# Fitting a minibinder to Porphyromonas TsaE

A phenylalanine sits on a loop of TsaE, just ahead of a strand whose backbone is available for pairing. This Porphyromonas protein, involved in tRNA threonylcarbamoyladenosine biosynthesis, is the target of an 83-residue minibinder. Every structure here is predicted, and every outcome is computed from those structures rather than measured.

Target: MRLTLQSLADLPRIAQEVHTRLADYPVIALQGDLGAGKTTLVHQLCRLDGASEEEVVNSPTFAIVNVYTTQSDDTIYHIDCYRLENLADADQIGLAEYIRSGARCYIEWPDVIAPLLPEDTAVIHIEAQPDGSRLLTLLTE

Starting binder: QPARLPLLPNEVEILVRPPRRDDPSRLRVVNVDLSDPGRSIEERIEEIAREARVSVSAFSDEQLATLRRSLRGHRNIYLFDLP

Predicted structure:
Amino acid sequence: MRLTLQSLADLPRIAQEVHTRLADYPVIALQGDLGAGKTTLVHQLCRLDGASEEEVVNSPTFAIVNVYTTQSDDTIYHIDCYRLENLADADQIGLAEYIRSGARCYIEWPDVIAPLLPEDTAVIHIEAQPDGSRLLTLLTE
Amino acid sequence: QPARLPLLPNEVEILVRPPRRDDPSRLRVVNVDLSDPGRSIEERIEEIAREARVSVSAFSDEQLATLRRSLRGHRNIYLFDLP
């Protein structure tokens, strides 16, 4: 499935569509180049999952893991693997436990930890277009 | 090492990767309980450096600013690659 984010003004609408279509996928991997908008989309999705605005605004932008708690005491993990060098780093951090917890997990830069991903992981691919828009491709196989 | 436990409330985990010059890079893990009011941010930075077996001066000014933000509270795991 493909969605076009024409500008940042469309982000609330597009994020709601993504959130609705991926509601049954606890683990969601995000692919795309640096600056494609992965973190911005993840923050919107976390808010839609019930993370407070204060938690999202106060989260460190370069953390490997940010942990959000909803009002219903559900946990959301935002994992950014950009700075991991190898799977051994992920093992030392214990990323497998977060990914397999049953909590919603948004994972940026998933390739280095591909062996840890569940078979039914949903993928969001974000591609910047020459006109400045973003093409989002949702893969749910 | 045994299965890792989830972060506790008010806990941050600071990962330090020393320069690769002498040894293969391996993460040095420091867990910090932010609920303890007996320590200043600067005391925590010195303790993190000691536990990670690095000098505070090995962190850049930008990294120290980031470390201070991480230590002000929000459950996170943060990695510092030392130059």

The binder's third strand pairs with target I64 and V65, while its first strand and nearby loops meet target E85, D89, Q92 and I93. Each trial makes replacements in the parent sequence, the best design so far.

## Trial 1

Replacing E to Y at position 13, L to F at 15, L to I at 27 and Y to H at 78 is predicted to weaken binding. No reliable pose emerges. In the parent sequence, binder L15 and L27 touch target I93, and binder Y78 covers target P60, F62 and A63. Reshaping both patches may spoil the fit.

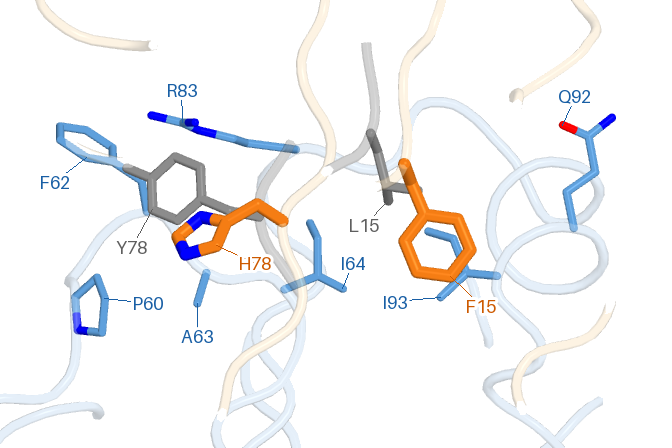
Y to H at 78 and L to F at 15 near target F62 and I93, with old side chains gray, new ones orange and target residues blue. In every panel, a dashed line is a polar contact in that particular model; a bond that most other predictions lack is treated as absent in the text.

## Trial 2

P to V at position 6 and R to Y at 20 bring a large predicted loss. The placement becomes uncertain. Binder P6 only grazed target Y98, but binder R20 formed a salt bridge with target E85, which tyrosine cannot do.

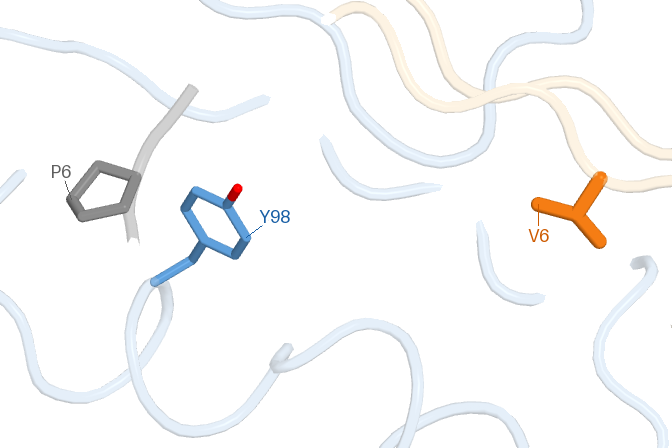
P to V at 6, laid onto the earlier pose, near target Y98.

## Trial 3

With L to P at position 27 and H to D at 74, predicted affinity falls. Both lie in loops. Proline still touches target D89 but loses leucine's packing on Q92 and I93 and its backbone hydrogen bond to Q92. Aspartate gives up histidine's contacts with target S59, N66 and Y68.

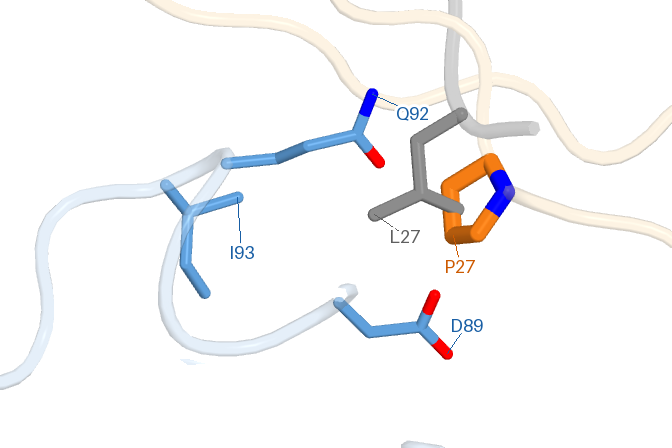
L to P at 27 beside target D89, Q92 and I93.

## Trial 4

R to E at position 75 and D to N at 81 are predicted to destabilize the complex. No dependable pose remains. Binder R75 lay against target V67, and binder D81 paired with target R83, a salt bridge unavailable to neutral asparagine.

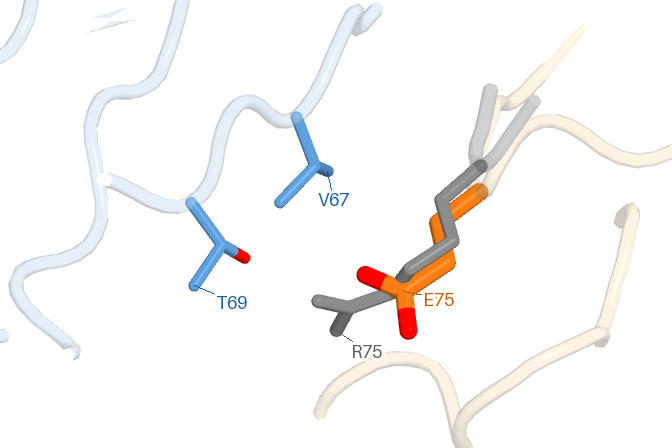
R to E at 75 near target V67 and T69.

## Trial 5

Combining L to N at position 7, L to I at 15, L to P at 27 and H to G at 74 is predicted to weaken binding sharply. The binder has no convincing placement. Two of these leucines packed on target I93, and glycine lacks a side chain to reproduce histidine's hydrogen bond to target N66.

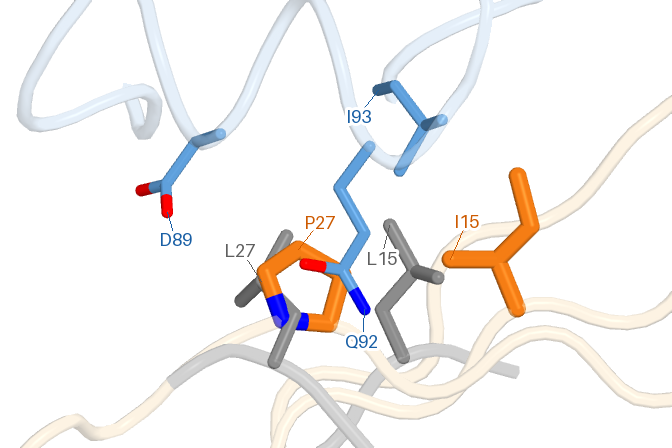
L to P at 27 and L to I at 15 near target D89, Q92 and I93.

## Trial 6

For R to S at position 4, H to S at 74, N to V at 76 and I to W at 77, predicted affinity falls steeply. The pose is unresolved. Binder I77 paired with the target strand and packed against target I93 and Y98, where tryptophan may be too bulky.

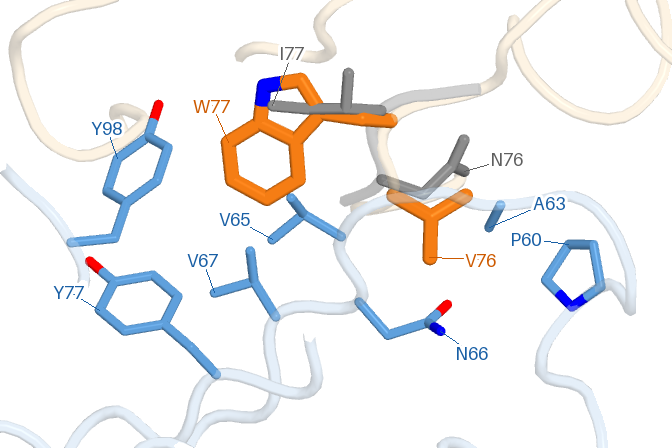
I to W at 77 and N to V at 76 near target V65, N66 and Y98.

## Trial 7

N to R at position 31 and I to V at 77 give a predicted gain. Valine keeps the backbone bonds and packing with target I64 and V65 but no longer reaches I93 or Y98. The arginine, on the second strand, just brushes target Y98, and binder P6 gains target E97. The smaller valine may ease the fit, though neither replacement is tested alone. Both enter the parent sequence.

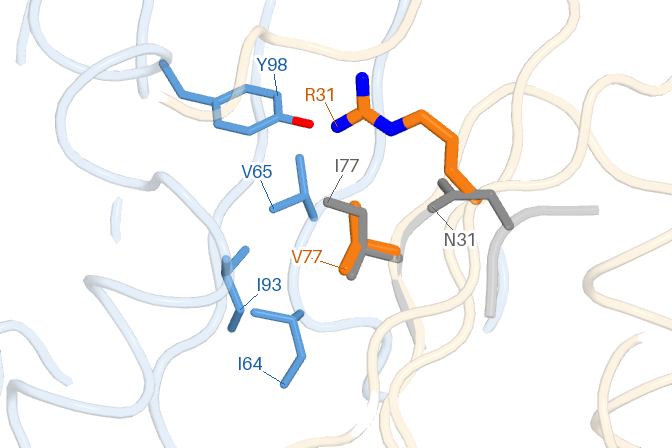
I to V at 77 and N to R at 31 with target I64, V65, I93 and Y98.

## Trial 8

Together, L to F at position 5, L to Y at 15, R to V at 17 and R to E at 26 are predicted to destabilize the complex greatly. No pose is trustworthy. Valine cannot supply binder R17's salt bridges to target E85 and D89, and tyrosine may crowd target I93.

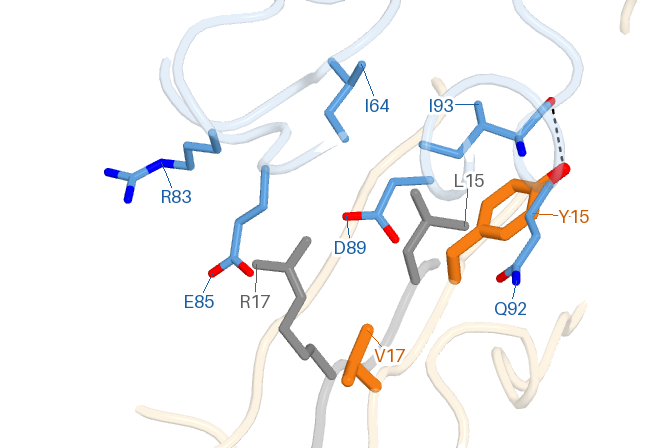
L to Y at 15 and R to V at 17 near target E85, D89 and I93.

## Trial 9

A large predicted loss follows P to F at position 6 and V to I at 77. Phenylalanine adds target S101 to proline's contacts, and isoleucine again reaches target I93 and Y98. However, isoleucine stops packing on target I64, and binder L7 loses its backbone hydrogen bond to Y98. The added bulk may displace the binder's loop.

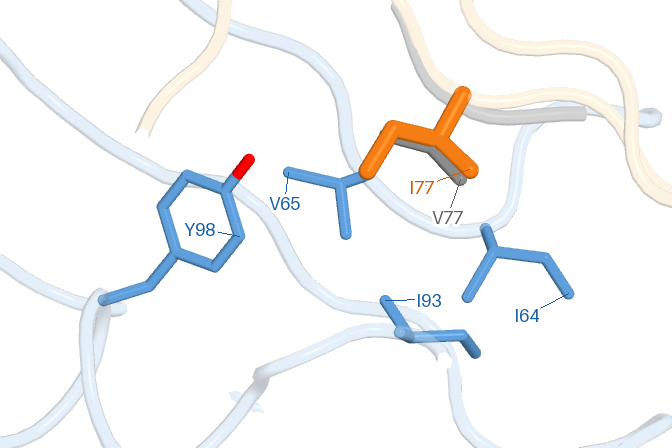
V to I at 77 among target I64, V65, I93 and Y98.

## Trial 10

R to P at position 17 with V to I at 77 is predicted to weaken binding markedly. The pose is uncertain. Since the starting design accommodated isoleucine, proline is the likelier cause: it removes the charge facing target E85 and D89 and suits a strand poorly.

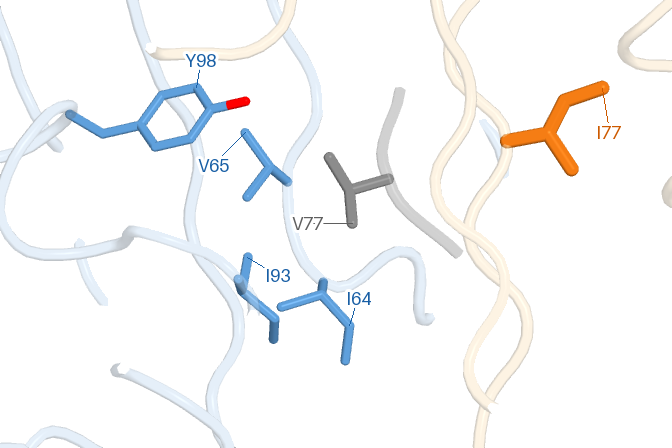
V to I at 77, laid onto the earlier pose, near target I64, V65, I93 and Y98.

## Trial 11

After R to I at position 4 and R to Y at 17, predicted affinity drops considerably. Isoleucine touches target G94 but loses arginine's hydrogen bond to the Q92 backbone. Tyrosine hydrogen-bonds to target D89 and the E85 backbone, yet these neutral bonds may be poor substitutes for salt bridges.

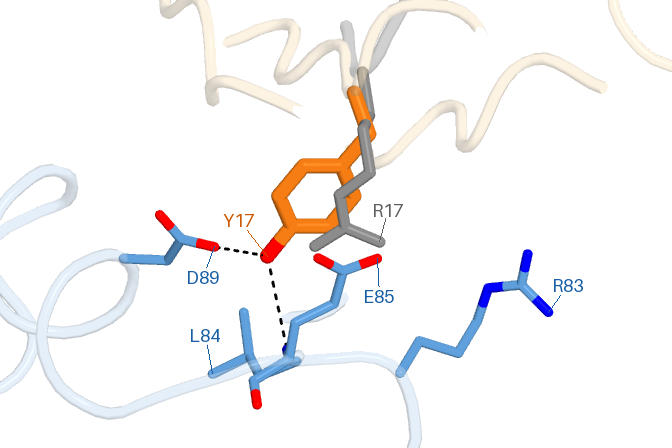
R to Y at 17 beside target E85 and D89.

## Trial 12

L to P at position 5 and L to V at 15 are predicted to strengthen binding. Proline makes no lasting target contact, where leucine made little. Valine, well suited to strands, keeps the packing on target I93, and binder R17 gains a hydrogen bond to the target R83 backbone, perhaps through closer seating. Both replacements carry forward.

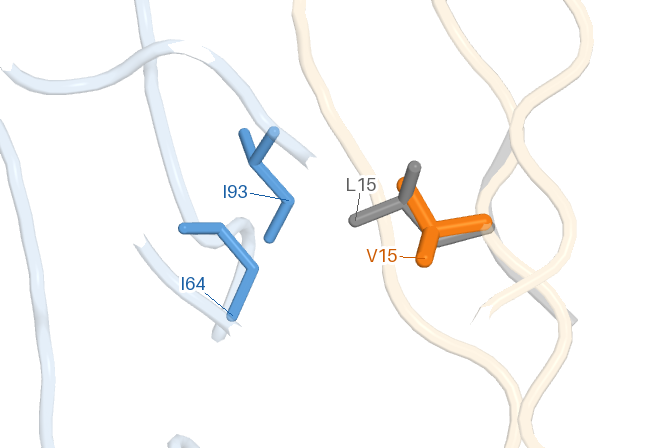
L to V at 15 near target I64 and I93.

## Trial 13

A to P at position 3, L to G at 8, S to A at 70 and L to V at 71 are predicted to stabilize the complex. Proline retains alanine's contact with target E97, and the other positions have no steady contact before or after. Elsewhere, binder E62 and Q63 in the second helix now pack on target F62, and binder L79 pairs with its backbone. The contacts do not show which replacement causes this shift. All four join the parent sequence.

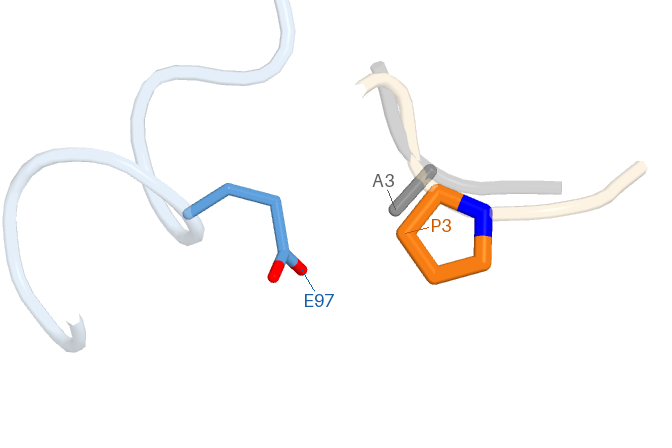
A to P at 3 beside target E97.

## Trial 14

R to Y at position 26, E to L at 62, N to F at 76 and V to Y at 77 produce a large predicted loss. No clear pose survives. Phenylalanine cannot reproduce binder N76's side-chain hydrogen bond to the target V67 backbone, and two aromatic rings may obstruct strand pairing.

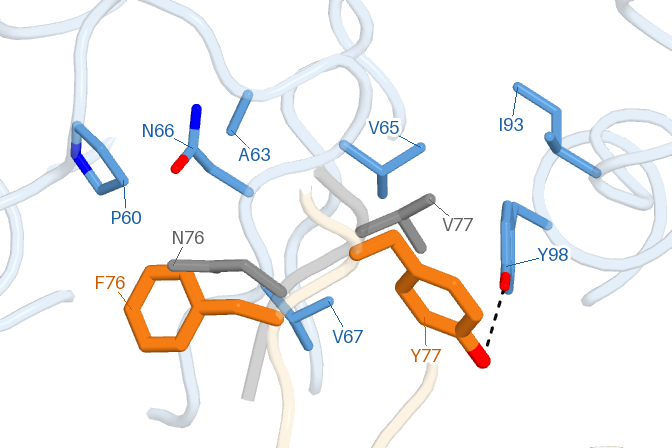
V to Y at 77 and N to F at 76 near target V65, N66 and V67.

## Trial 15

Predicted affinity falls sharply with L to Y at position 7 and R to Q at 17. Tyrosine loses leucine's backbone bond to target Y98 and scarcely touches it. The shorter, neutral glutamine holds none of arginine's contacts with target R83, E85 and D89, again suggesting that charge and reach matter.

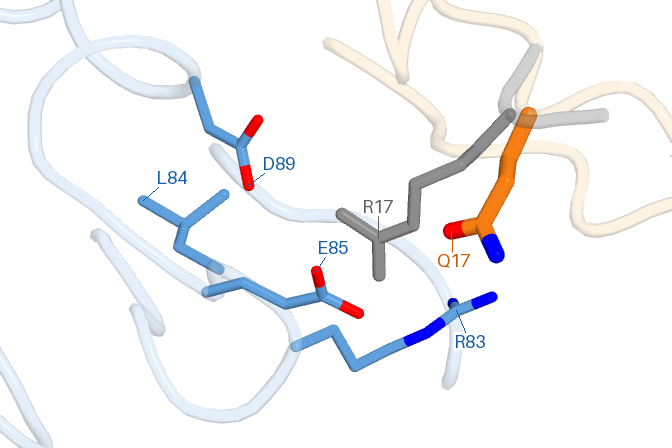
R to Q at 17 near target R83, E85 and D89.

## Trial 16

R to F at position 4 and R to I at 26 leave predicted binding essentially unchanged. Both loop arginines only skimmed the target. Phenylalanine now packs on target Q92 and isoleucine grazes it, apparently adding little. The parent sequence stays.

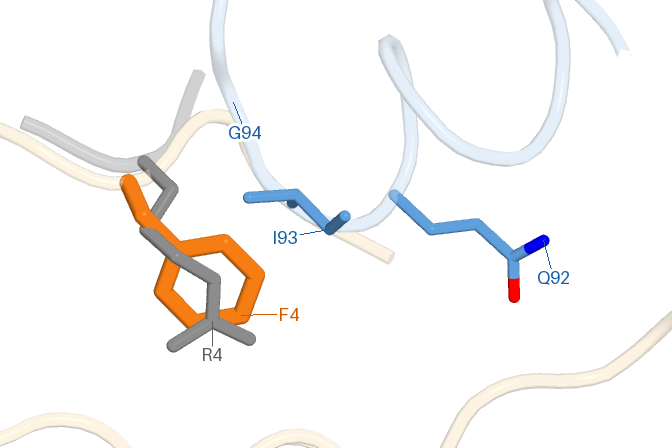
R to F at 4 near target Q92, I93 and G94.

## Trial 17

E to R at position 13 and R to L at 75 yield a predicted loss. Where glutamate hardly touched, arginine bonds to the target I93 backbone and forms a salt bridge with E97. But binder P3 and P6 lose their packing on E97, and leucine drops the hydrogen bond to target T69 and most contact with V67. These costs may outweigh the new bridge.

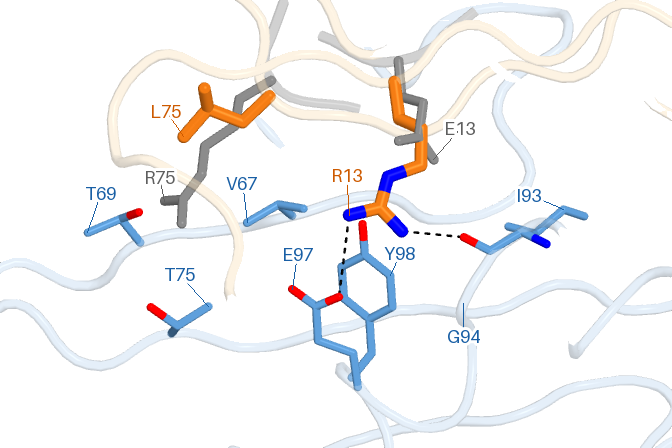
E to R at 13 and R to L at 75 with target V67, T69, I93 and E97.

## Trial 18

R to I at position 75 and L to E at 79 are predicted to destabilize the complex severely. The placement is unreliable. Isoleucine cannot offer arginine's bond to target T69, and glutamate would put a charge where leucine packed on hydrophobic target I64.

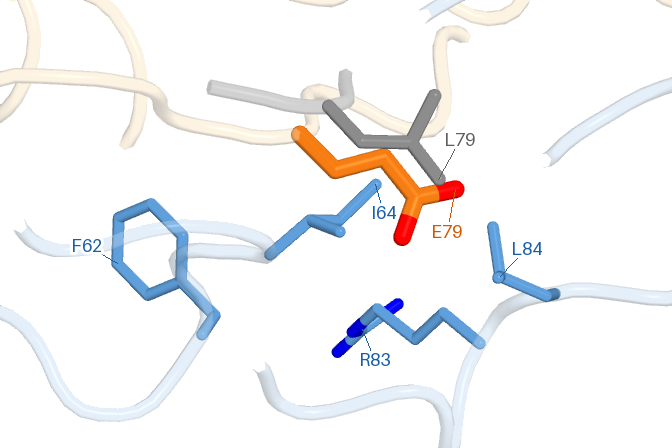
L to E at 79 near target F62, I64 and R83.

## The resulting design

The best design comes from trial 13 and includes the replacements of trials 7 and 12. Its interface is confidently modelled, and its predicted binding is far stronger than at the start.

Final binder: QPPRPPLGPNEVEIVVRPPRRDDPSRLRVVRVDLSDPGRSIEERIEEIAREARVSVSAFSDEQLATLRRAVRGHRNVYLFDLP

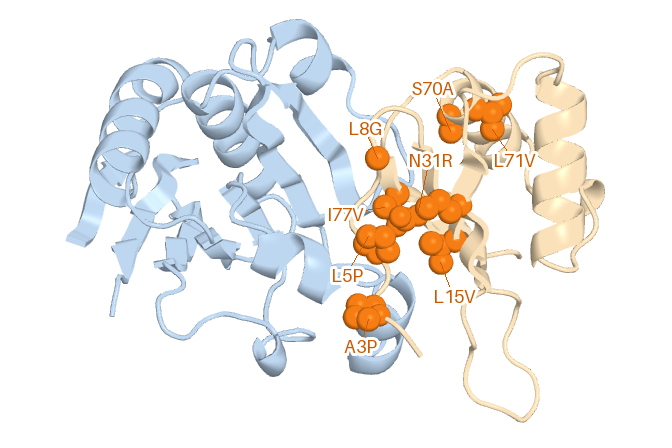
The final complex, with the target pale blue, the binder pale orange and side chains that differ from the start as orange spheres.

## What this target wants

Since replacements came in groups, the preferences at single positions are inferences. The predictions favor a binder strand paired with target F62, I64 and V65, carrying a compact valine at 77 and leucine at 79. Binder Y78, F80 and the second helix gather around target F62, while binder R75 and N76 hydrogen-bond to target T69 and V67.

They also favor complementary charges, with binder R17 facing target E85 and D89, and binder D81 facing target R83. Target I93 suits aliphatic partners, valine at binder position 15 and leucine at 27. Binder prolines at 3 and 6 rest against target E97.

The predictions disfavor aromatic bulk at binder positions 15 and 77, proline at 27, a charge at 79, and loss of the arginine at 17 or 75. A new contact is no guarantee of a predicted gain when it comes at the expense of existing ones.